Reshaping an antibody interface against ribosomal protein eL20

The starting design is an antibody Fv, a pair of heavy and light variable domains, modelled against the large ribosomal subunit protein eL20. All structures and effects on binding described here come from computation, and none has been measured.

Target sequence: MKAYRASGTFRSGKRDQPFTLDLVAEDDTDAENRVFSNFGSRHGTPRRFVRIESLETINPSKSTAPVVVAHFRGSATSEEE

Starting design: VH: QVQLVQSGGGVVQPGRSLKLSCLASGYTFTSHSMNWVKQRPGRGLEWIGRIGGYNGRTHYNQDFKDRFTISRDKSKNTLYLQMNSLRPEDTAVYYCARSVDITGLDWGQGTLVTVSS VL: DIQMTQSPSTLSASVGDRVTITCKASENVGTRLSWYQQKPGKAPKLLIYGASSLETGVPSRFSGSGSGTDFTLTISSLQPDDFATYYCGQNYNFRWTFGQGTKVEVK

Predicted structure:
């Protein structure tokens, strides 16, 4: 599991709006699917209206997202790879 | 750590073509977008375009999109800028730059291109 | 495109001075703004990202503030190493644009 930072745009009425979303995923494919699912459930935004422009692995310590903090706090107190 | 090592610059005549290279190391090449930025002598910074790390899609500043092409070779961790129909105003230092945290850029050392008769 | 305007274009200062450089965006860019230092013959170096976050290894005398359209880079006590040109850059729509630069030079 890795920390990812996804960014891009989603359609919000009149304009595309930028987003930044930090998440935990196994790989790029898993991360992509989690981004689309997040917009579907939170915003009701169909996948075709979400455009992922960047999908980067990040140092988990640079994220304050609850899911990242919760996942890596336990892991970060042990050895890493 | 992260290194962006640029090459391919030089002196060329107007109307000719040149291909710049940017060798990346110290990170997973496809996990970050890569950019090209132009800086003319004594002038500011001008974004040329980017290639998405994740999706490989290119986006360009309209001023460059008809003559400049961004590409990459994932097996060589190398970003390219193909510059065609070069003009004297293309004389500049060209930087490759990696997007970091989507709000910042890590820069290569720059490559001088001189276009003169 | 979103235009970035820096003020001043040139600033004369002495070691120890507090230096303030401003950057104004033509549209709201949220906090997707970064600051760079460039010395002659060198590549730009990232100082501040996300408007106010200090990049690793950058001295704490550098700070950034602002959101929306108005941004400030501050050097609390100018050091000899800080004479350089400074640029702001924005990436709100994933299309980078930069300010024209501010040269900080010896008074």
């Amino acid at each position: 599991m890795k920390a990812y930072r996804a960014s891009g745009t989603f359609r919000s009425g009149k304009r595309d709006q930028p987003f930044t979303l930090d998440l935990v995923a196994e790989d790029d494919t898993d991360a992509e699917n989690r981004v689309f699912s997040n917009f579907g459930s939170r915003h009701g935004t169909p996948r075709r209206f979400v455009r992922i422009e960047s999908l980067e692995t990040i140092n988990p310590s640079k994220s304050t997202a609850p899911v990242v903090v919760a996942h890596f706090r336990g892991s970060a107190t042990s050895e890493e790879e | 750590q992260v290194q962006l090592v640029q090459s391919g610059g030089g002196v060329v005549q107007p109307g000719r073509s040149l291909k710049l290279s940017c060798l990346a190391s110290g990170y997973t090449f496809t996990s970050h977008s890569m950019n090209w930025v132009k800086q003319r002598p004594g002038r500011g910074l001008e974004w040329i375009g980017r290639i998405g790390g994740y999706n490989g899609r290119t986006h360009y500043n309209q001023d460059f999109k008809d003559r400049f092409t961004i590409s990459r070779d994932k097996s060589k961790n190398t970003l390219y800028l193909q510059m065609n129909s070069l003009r004297p105003e293309d004389t500049a230092v060209y930087y490759c730059a990696r997007s970091v945290d989507i709000t910042g850029l890590d820069w290569g050392q720059g490559t001088l291109v001189t276009v003169s008769s | 495109d979103i235009q970035m305007t820096q003020s001043p274009s040139t600033l004369s200062a002495s070691v120890g001075d507090r230096v303030t450089i401003t950057c104004k965006a033509s549209e709201n860019v949220g906090t997707r703004l970064s600051w760079y230092q460039q010395k002659p013959g060198k590549a730009p170096k990232l100082l501040i990202y996300g408007a106010s976050s200090l990049e690793t290894g950058v001295p704490s005398r550098f700070s950034g503030s602002g959101s929306g359209t108005d941004f400030t880079l501050t050097i609390s006590s100018l050091q000899p190493d800080d004479f350089a040109t400074y640029y702001c850059g924005q990436n709100y729509n994933f299309r980078w644009t930069f300010g024209q630069g501010t040269k900080v030079e010896v008074k």

Antibody residues carry H: or L: for the heavy or light chain and are numbered sequentially along each chain. Residues without a prefix belong to the target.

The heavy chain sits along the target strand running from Ile52 to Glu56. In CDR-H2, H:Arg50 and H:His59 engage Glu53, H:Asn55 hydrogen-bonds to the backbone of Ile52, and H:Tyr54 lies between the strand and Glu32 on a helix. H:His32 and H:Asp101 meet Glu56, while H:Ile102 rests on Ser7. On the light chain, L:Phe94 covers Ser7, Gly8 and Glu53, L:Tyr92 leans on Pro18, and L:Arg32 hydrogen-bonds to Phe19 and Thr20.

Each trial modifies the running best, initially this design, and is compared with it.

Trial 1. H:Tyr54Gly removes a CDR-H2 side chain that hydrogen-bonds to Glu32 and lies against Glu32, Ile52 and Leu55. The substitution is predicted to be harmful and is dropped. The variant has no reliable binding pose, which suggests that the starting arrangement leans on this ring as an anchor.

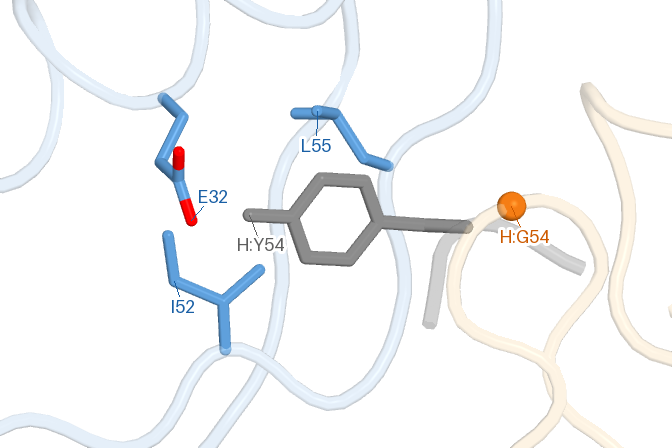
H:Tyr54Gly overlaid on the earlier pose near Glu32, Ile52 and Leu55, with the old side chain in gray, the new in orange and target residues in blue. These views use one predicted model apiece and draw its polar contacts as dashes; some don't hold up in repeat predictions, and the text doesn't count them.

Trial 2. H:Tyr54Gln replaces the same ring, between Glu32, Ile52 and Leu55, with a flexible amide. This is also predicted to be harmful, so the starting design stays. Again the complex cannot be placed with confidence. Glutamine can form hydrogen bonds, but probably cannot supply the broad, flat surface that tyrosine offers in this setting.

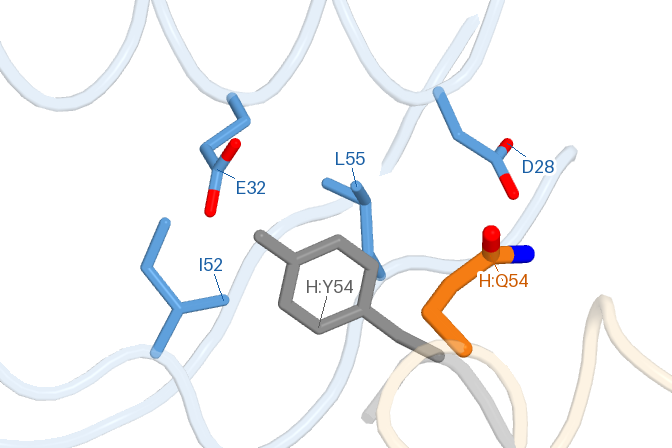
H:Tyr54Gln overlaid on the earlier pose, with Asp28, Glu32, Ile52 and Leu55.

Trial 3. H:His32Arg, H:Gly52Val and H:His59Tyr are made together. H:His32, in CDR-H1, rests on Glu56; in CDR-H2, H:Gly52 has no lasting contact and H:His59 hydrogen-bonds to Glu53. The combination is predicted to be helpful and becomes the running best. H:Arg32 adds a salt bridge to Glu56, H:Val52 grazes Glu53, and H:Tyr59 both bonds to Glu53 and rests against it, although the H:Asp101 backbone loses its bond to Glu56. Better charge pairing and closer packing plausibly suit this acidic strand, but the contributions cannot be separated.

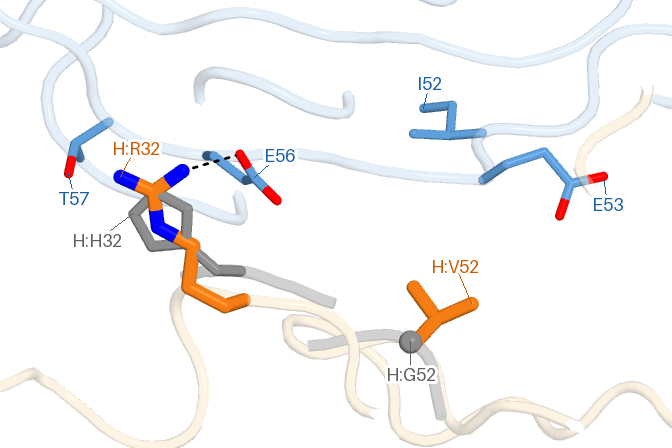
H:His32Arg and H:Gly52Val beside Ile52, Glu53, Glu56 and Thr57.

Trial 4. H:Ser31Leu, H:Arg57Ser and H:Tyr59Phe alter a serine that brushes Leu55 and Glu56, an arginine with no persistent contact, and the tyrosine bonded to Glu53. Together they are predicted to be harmful, and none is kept. H:Leu31 only skims the target, H:Ser57 stays out of contact, and H:Phe59 lies against Arg51 instead of Glu53. Losing the tyrosine hydroxyl is one possible cause, though it is not tested alone.

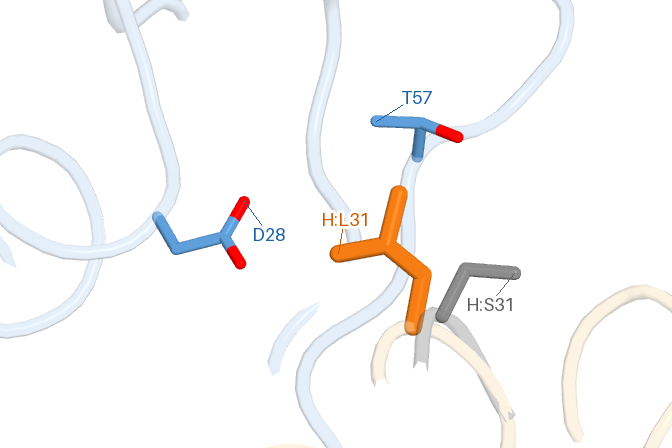
H:Ser31Leu near Asp28 and Thr57.

Trial 5. This trial combines H:Ser33Asp, H:Tyr54Gly and H:Ile102Thr. H:Ser33 in CDR-H1 and H:Ile102 in CDR-H3 make only glancing contacts, including with Ser54 and Glu56, while H:Tyr54 bonds to Glu32 and lies against Asp28, Ile52 and Leu55. The set is predicted to be helpful, and all three carry forward.

H:Asp33 hydrogen-bonds to Ser54 and the Leu55 backbone, and through its own backbone to Glu56, despite their like charges. H:Gly54 and H:Ser31 pair backbone to backbone with Leu55 and Thr57, respectively, and H:Thr30 bonds to Asp28. H:Thr102 makes little contact, and the H:Arg50 salt bridge to Glu53 is lost. The glycine that was unfavorable alone now belongs to an improved design, probably because its new partners support a close backbone fit in place of the ring's grip.

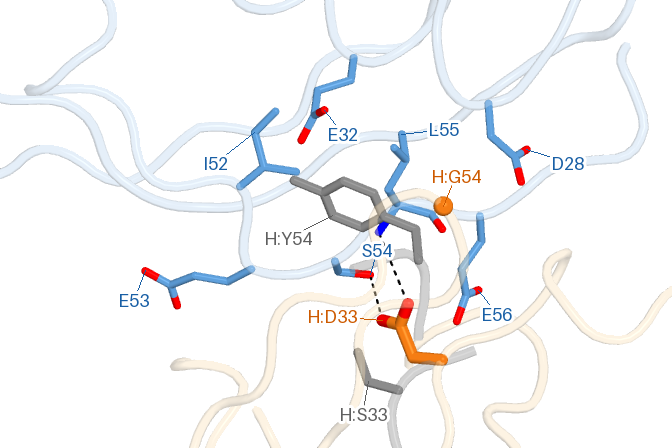
H:Ser33Asp and H:Tyr54Gly beside Asp28, Glu32 and the strand from Ile52 to Glu56.

Trial 6. H:Val52Glu, H:Gly54Ser and H:Arg57Thr all fall in CDR-H2. The valine now lies along Glu53, Ser54 and Leu55, the glycine bonds to the Leu55 backbone, and the arginine just reaches Ile52. The result is predicted to be very harmful, leaving the running best unchanged. No dependable pose emerges. A carboxylate beside Glu53 may be repelled, and even a small side chain at H:54 could crowd the strand.

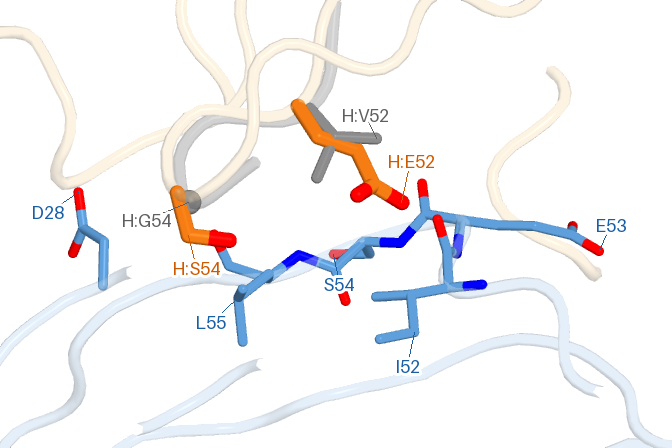
H:Val52Glu and H:Gly54Ser overlaid on the earlier pose, with Asp28 and Ile52 through Leu55.

Trial 7. H:Arg32Lys, H:Gly54Arg and H:Ser99Lys affect the salt bridge to Glu56, the backbone bond to Leu55 and a CDR-H3 hydrogen bond to Glu56, respectively. These substitutions are predicted to be strongly harmful as a group and are discarded. The binding pose becomes uncertain. Extra positive charge might seem suited to an acidic surface, but long side chains may not fit where glycine and serine sit.

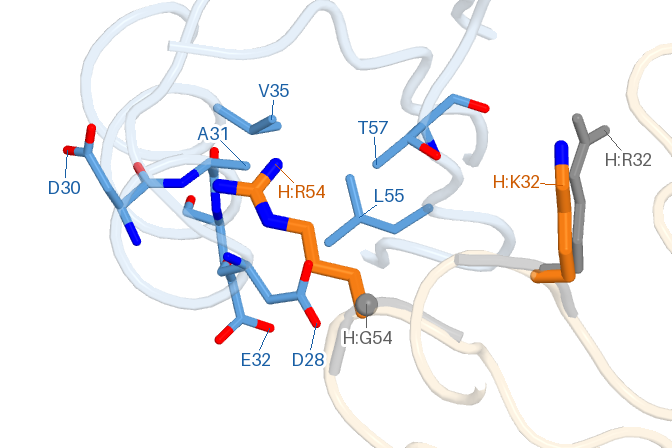
H:Gly54Arg and H:Arg32Lys overlaid on the earlier pose near Asp28, Glu32, Leu55 and Thr57.

Trial 8. L:Arg32Thr shortens a CDR-L1 residue that initially bonded to Phe19 and Thr20 but has no consistent target contact in the running best. This single substitution is predicted to be very helpful and is adopted. The threonine makes no steady contact either, yet the H:Arg50 salt bridge to Glu53 returns. The effect appears indirect, and the local contacts do not explain it.

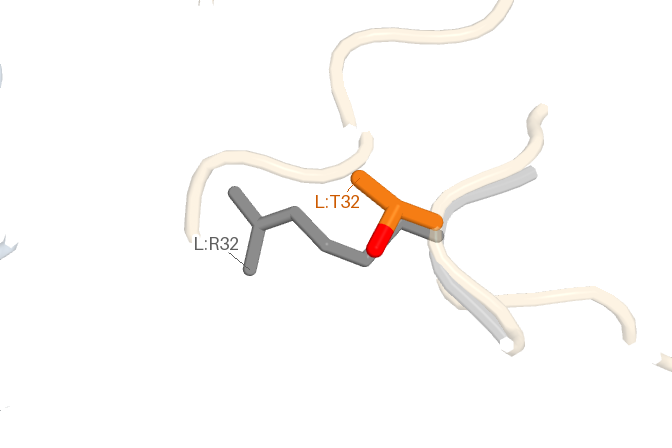
L:Arg32Thr, with no target residue close enough to be drawn.

Trial 9. H:Arg50Ile puts a branched hydrocarbon in place of the CDR-H2 arginine that holds Glu53 through a salt bridge and a hydrogen bond to its backbone. It is predicted to be severely harmful, so the arginine stays. The variant cannot be positioned reliably. Isoleucine can make neither interaction, probably leaving the glutamate without an important partner.

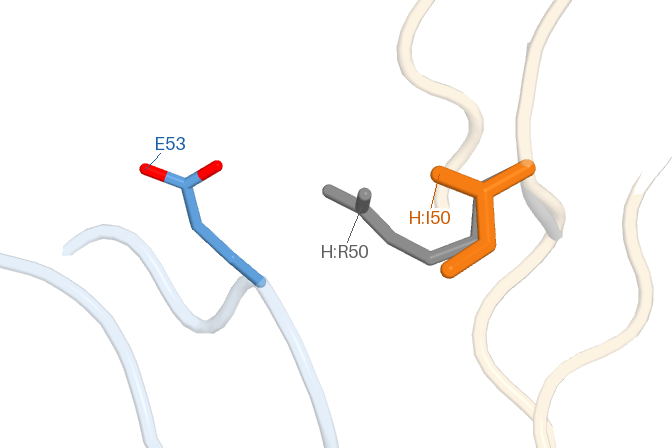
H:Arg50Ile overlaid on the earlier pose beside Glu53.

Trial 10. H:Arg50Leu, H:Gly54Ala and H:Asn55Leu replace the CDR-H2 residues bonded to Glu53, Leu55 and Glu32, respectively. The trio is predicted to be highly harmful and is set aside. No convincing pose is found. The leucines offer no polar groups to the glutamates, and alanine adds bulk near the strand, so several causes are possible.

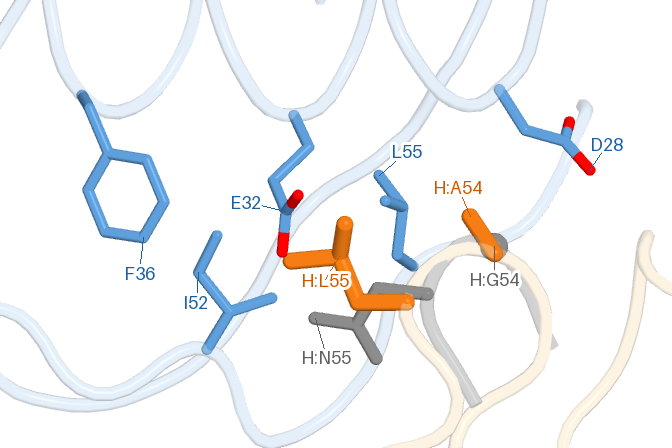
H:Asn55Leu and H:Gly54Ala overlaid on the earlier pose near Asp28, Glu32, Ile52 and Leu55.

Trial 11. H:Thr30Arg, H:Asp101Arg and H:Thr102Tyr come together. H:Thr30 bonds to Asp28, H:Asp101 forms a salt bridge with Arg5, and H:Thr102 lightly touches Ser54 and Glu56. This variant is predicted to be very harmful to binding and is not retained. Its placement on the target is uncertain. Reversing the charge opposite Arg5 could turn attraction into repulsion, and all three replacements need more room.

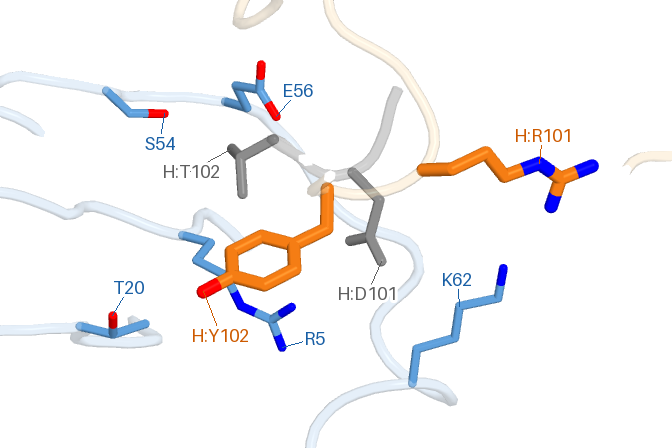
H:Thr102Tyr and H:Asp101Arg overlaid on the earlier pose near Arg5, Thr20, Ser54 and Glu56.

Trial 12. H:Arg50Glu reverses the charge of the residue that grips both the side chain and backbone of Glu53. The reversal is predicted to be strongly harmful, and the running best stands. There is no trustworthy pose. Repulsion may contribute, but neutral isoleucine also fares badly, so the shared cause is probably the loss of arginine's interactions.

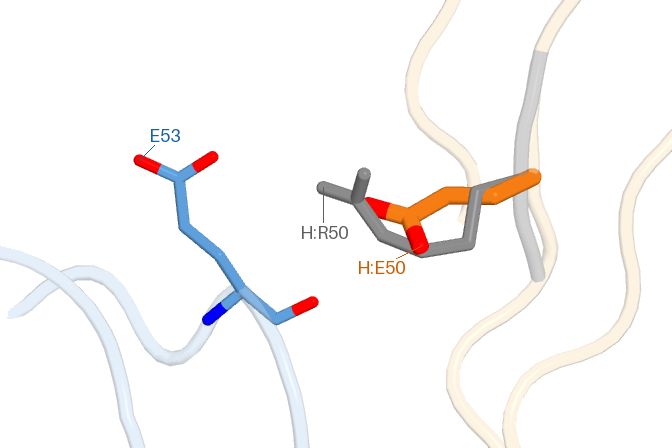
H:Arg50Glu overlaid on the earlier pose beside Glu53.

Trial 13. H:Gly54Tyr restores the original residue where glycine pairs with the Leu55 backbone. In this background, tyrosine is predicted to be very harmful, and glycine is kept. The ring regains its contacts with Asp28, Glu32, Ile52 and Leu55, but the backbone bond to Leu55 disappears, as do the links from H:Thr30 to Asp28 and H:Ser31 to Thr57. It probably props the heavy loops away from the strand. Read alongside trial 1, this shows that the preferred residue depends on the rest of the design.

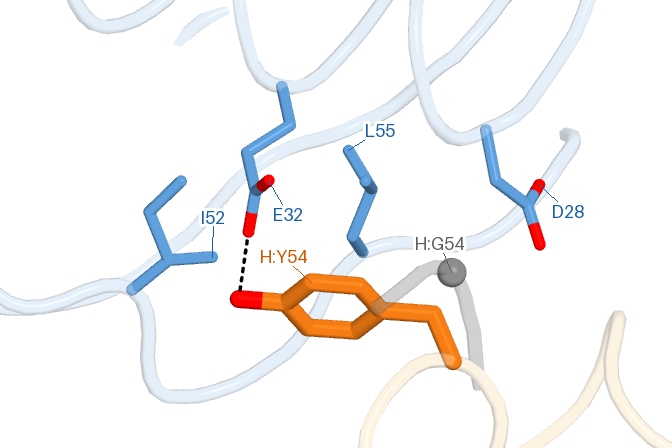
H:Gly54Tyr among Asp28, Glu32, Ile52 and Leu55.

Trial 14. H:Thr102Pro changes a CDR-H3 residue that only brushes Ser54 and Glu56. Proline is predicted to be severely harmful here and is rejected. It merely grazes Arg5, while the pose shifts: H:Thr30 loses Asp28, H:Asp33 loses the Leu55 backbone, and H:Asn55 no longer rests on Glu32. Proline restricts backbone geometry and lacks an amide hydrogen, so it may reshape the loop and displace its neighbors.

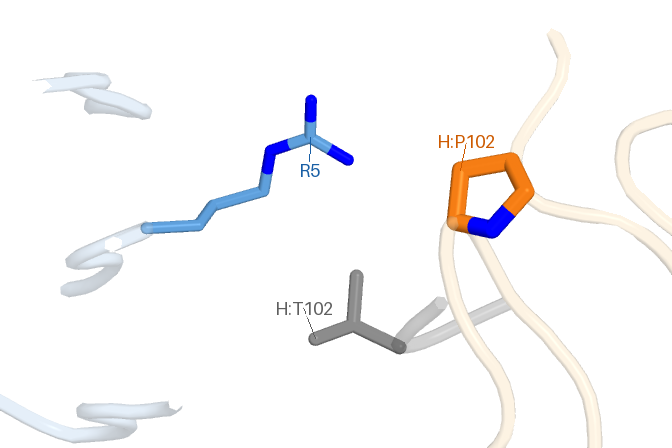
H:Thr102Pro near Arg5, with the old binder overlaid on the new pose.

Trial 15. H:Asp33Tyr replaces the aspartate that bonds to Ser54, Leu55 and Glu56 while sitting near the negative charge of Glu56. The exchange is predicted to be highly harmful, so aspartate remains. The model cannot settle on a pose. Any relief from repulsion is probably outweighed by losing side-chain hydrogen bonds and forcing a ring into a tight space.

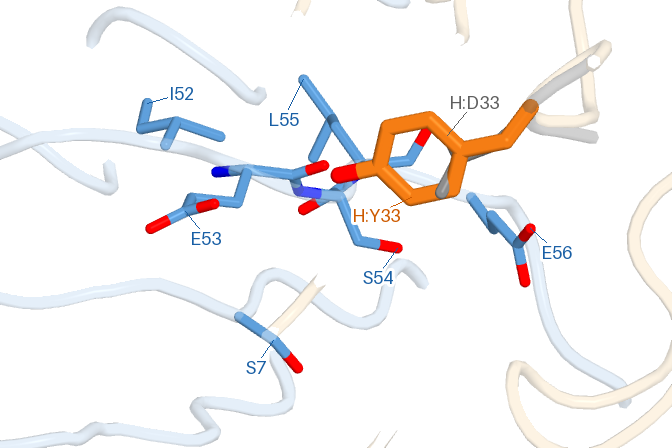
H:Asp33Tyr overlaid on the earlier pose, with Ser7 and Ile52 through Glu56.

Trial 16. H:Val52Ile enlarges the valine lying along Glu53 to Leu55, H:Tyr59His replaces the tyrosine covering Arg51 to Glu53, and H:Thr102Ile alters the light contact with Ser54 and Glu56. The group is predicted to be harmful and goes no further. H:Ile52 keeps valine's contacts, and H:Ile102 remains peripheral. H:His59 retains Arg51 and a bond to the Ile52 backbone, but no longer rests on Ile52 or Glu53. Elsewhere, H:Arg57 gains a salt bridge to Glu32, H:Arg32 loses its bond to Thr57, and L:Phe94 trades Ser54 for Gly8. Thinner coverage of the strand may outweigh the gains.

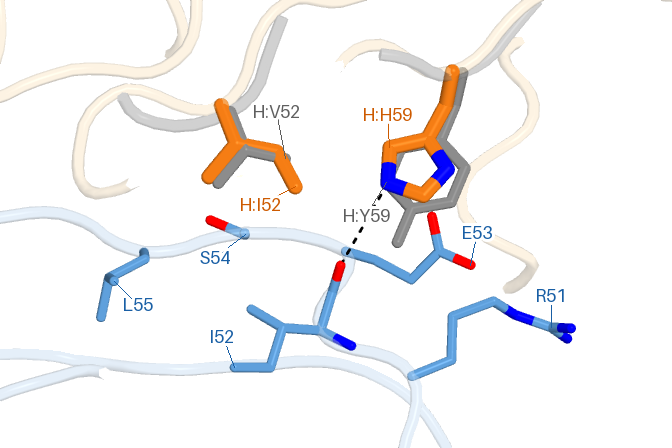
H:Val52Ile and H:Tyr59His along Arg51 through Leu55.

Trial 17. L:Phe94Leu removes the CDR-L3 ring resting on Ser7, Glu53 and Ser54. Although chemically conservative, it is predicted to be very harmful, and phenylalanine stays. Leucine keeps Ser7 and Glu53 but misses Ser54. H:Asn55 and H:Thr102 pick up contacts with Ile52 and Glu56, yet the H:Arg50 salt bridge, the H:Thr30 bond to Asp28 and the packing of H:Asn55 on Glu32 are lost. The broader ring probably helps seat the heavy chain as well.

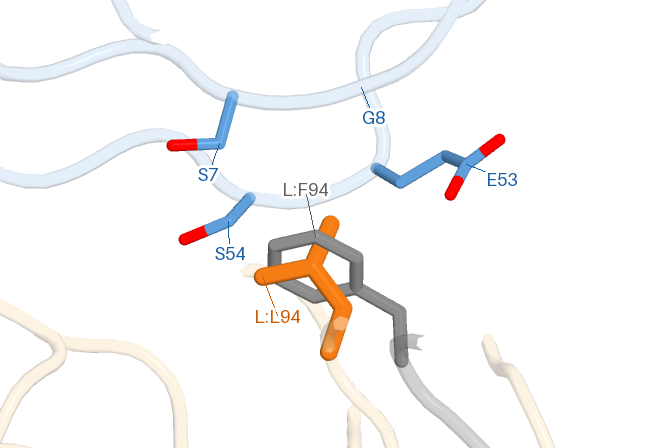
L:Phe94Leu beside Ser7, Gly8, Glu53 and Ser54.

Trial 18. H:Thr30Gly, H:Arg50His and H:Ser99Thr change residues bonded to Asp28, Glu53 and Glu56, respectively. Their joint effect is predicted to be strongly harmful, and the running best holds. No reliable pose results. Histidine is shorter than arginine and usually uncharged, so a weaker hold on Glu53 would fit the earlier trials at H:50, though the other substitutions may contribute.

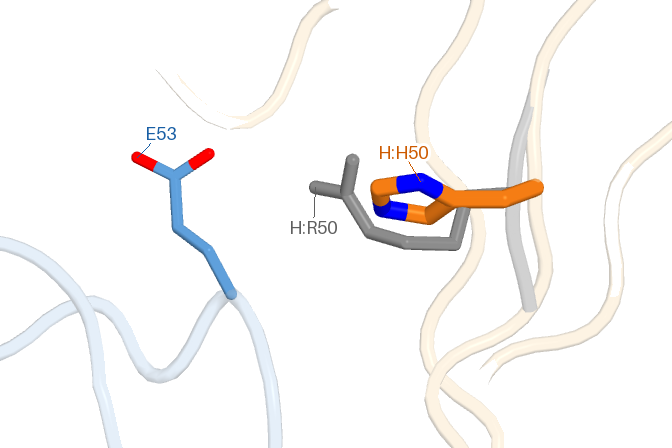
H:Arg50His overlaid on the earlier pose beside Glu53.

The overall best is the design from trial 8, which carries H:His32Arg, H:Ser33Asp, H:Gly52Val, H:Tyr54Gly, H:His59Tyr, H:Ile102Thr and L:Arg32Thr. It is predicted to be far better than the start, with a confidently modelled interface.

Final design: VH: QVQLVQSGGGVVQPGRSLKLSCLASGYTFTSRDMNWVKQRPGRGLEWIGRIVGGNGRTYYNQDFKDRFTISRDKSKNTLYLQMNSLRPEDTAVYYCARSVDTTGLDWGQGTLVTVSS VL: DIQMTQSPSTLSASVGDRVTITCKASENVGTTLSWYQQKPGKAPKLLIYGASSLETGVPSRFSGSGSGTDFTLTISSLQPDDFATYYCGQNYNFRWTFGQGTKVEVK

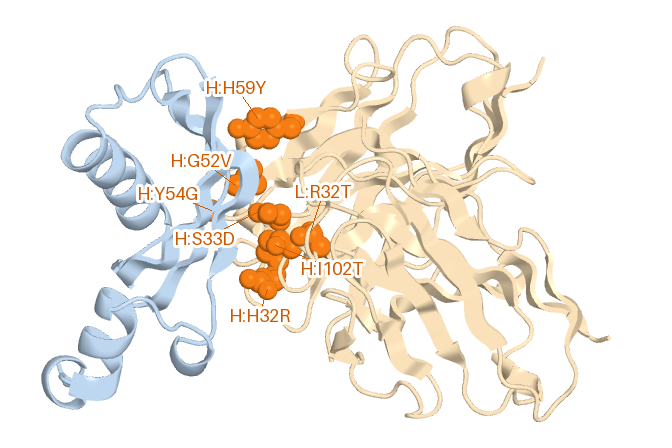
The whole final complex, with the target in pale blue, the binder in pale orange and side chains that differ from the start as orange spheres.

Against this target, the predictions favor a binder that lies close along the strand from Arg51 to Thr57, bonding to its backbone and pairing with its charges. Single substitutions give the clearest support to a long, positive arginine at H:50 for Glu53, a compact aspartate at H:33 for Ser54 and Leu55, and an aromatic ring at L:94 over Ser7, Glu53 and Ser54. Glycine is favored at H:54 once the surrounding residues support that close fit, and threonine is preferred to arginine at L:32, for unclear reasons.

Other preferences rest on contacts and grouped substitutions, so they are less certain. Glu56 is served by arginine at H:32 and a small serine at H:99, and Arg5 by aspartate at H:101. Valine at H:52 and tyrosine at H:59 cover the strand, while the polar H:Thr30 and H:Asn55 reach Asp28 and Glu32 on the helix.

In this arrangement, the predictions argue against replacing H:Arg50, adding bulk at H:33 or H:54, shrinking L:Phe94 or putting proline at H:102. They give no support to adding positive charge indiscriminately: the favored charges are those that reach a partner while leaving the backbone fit intact.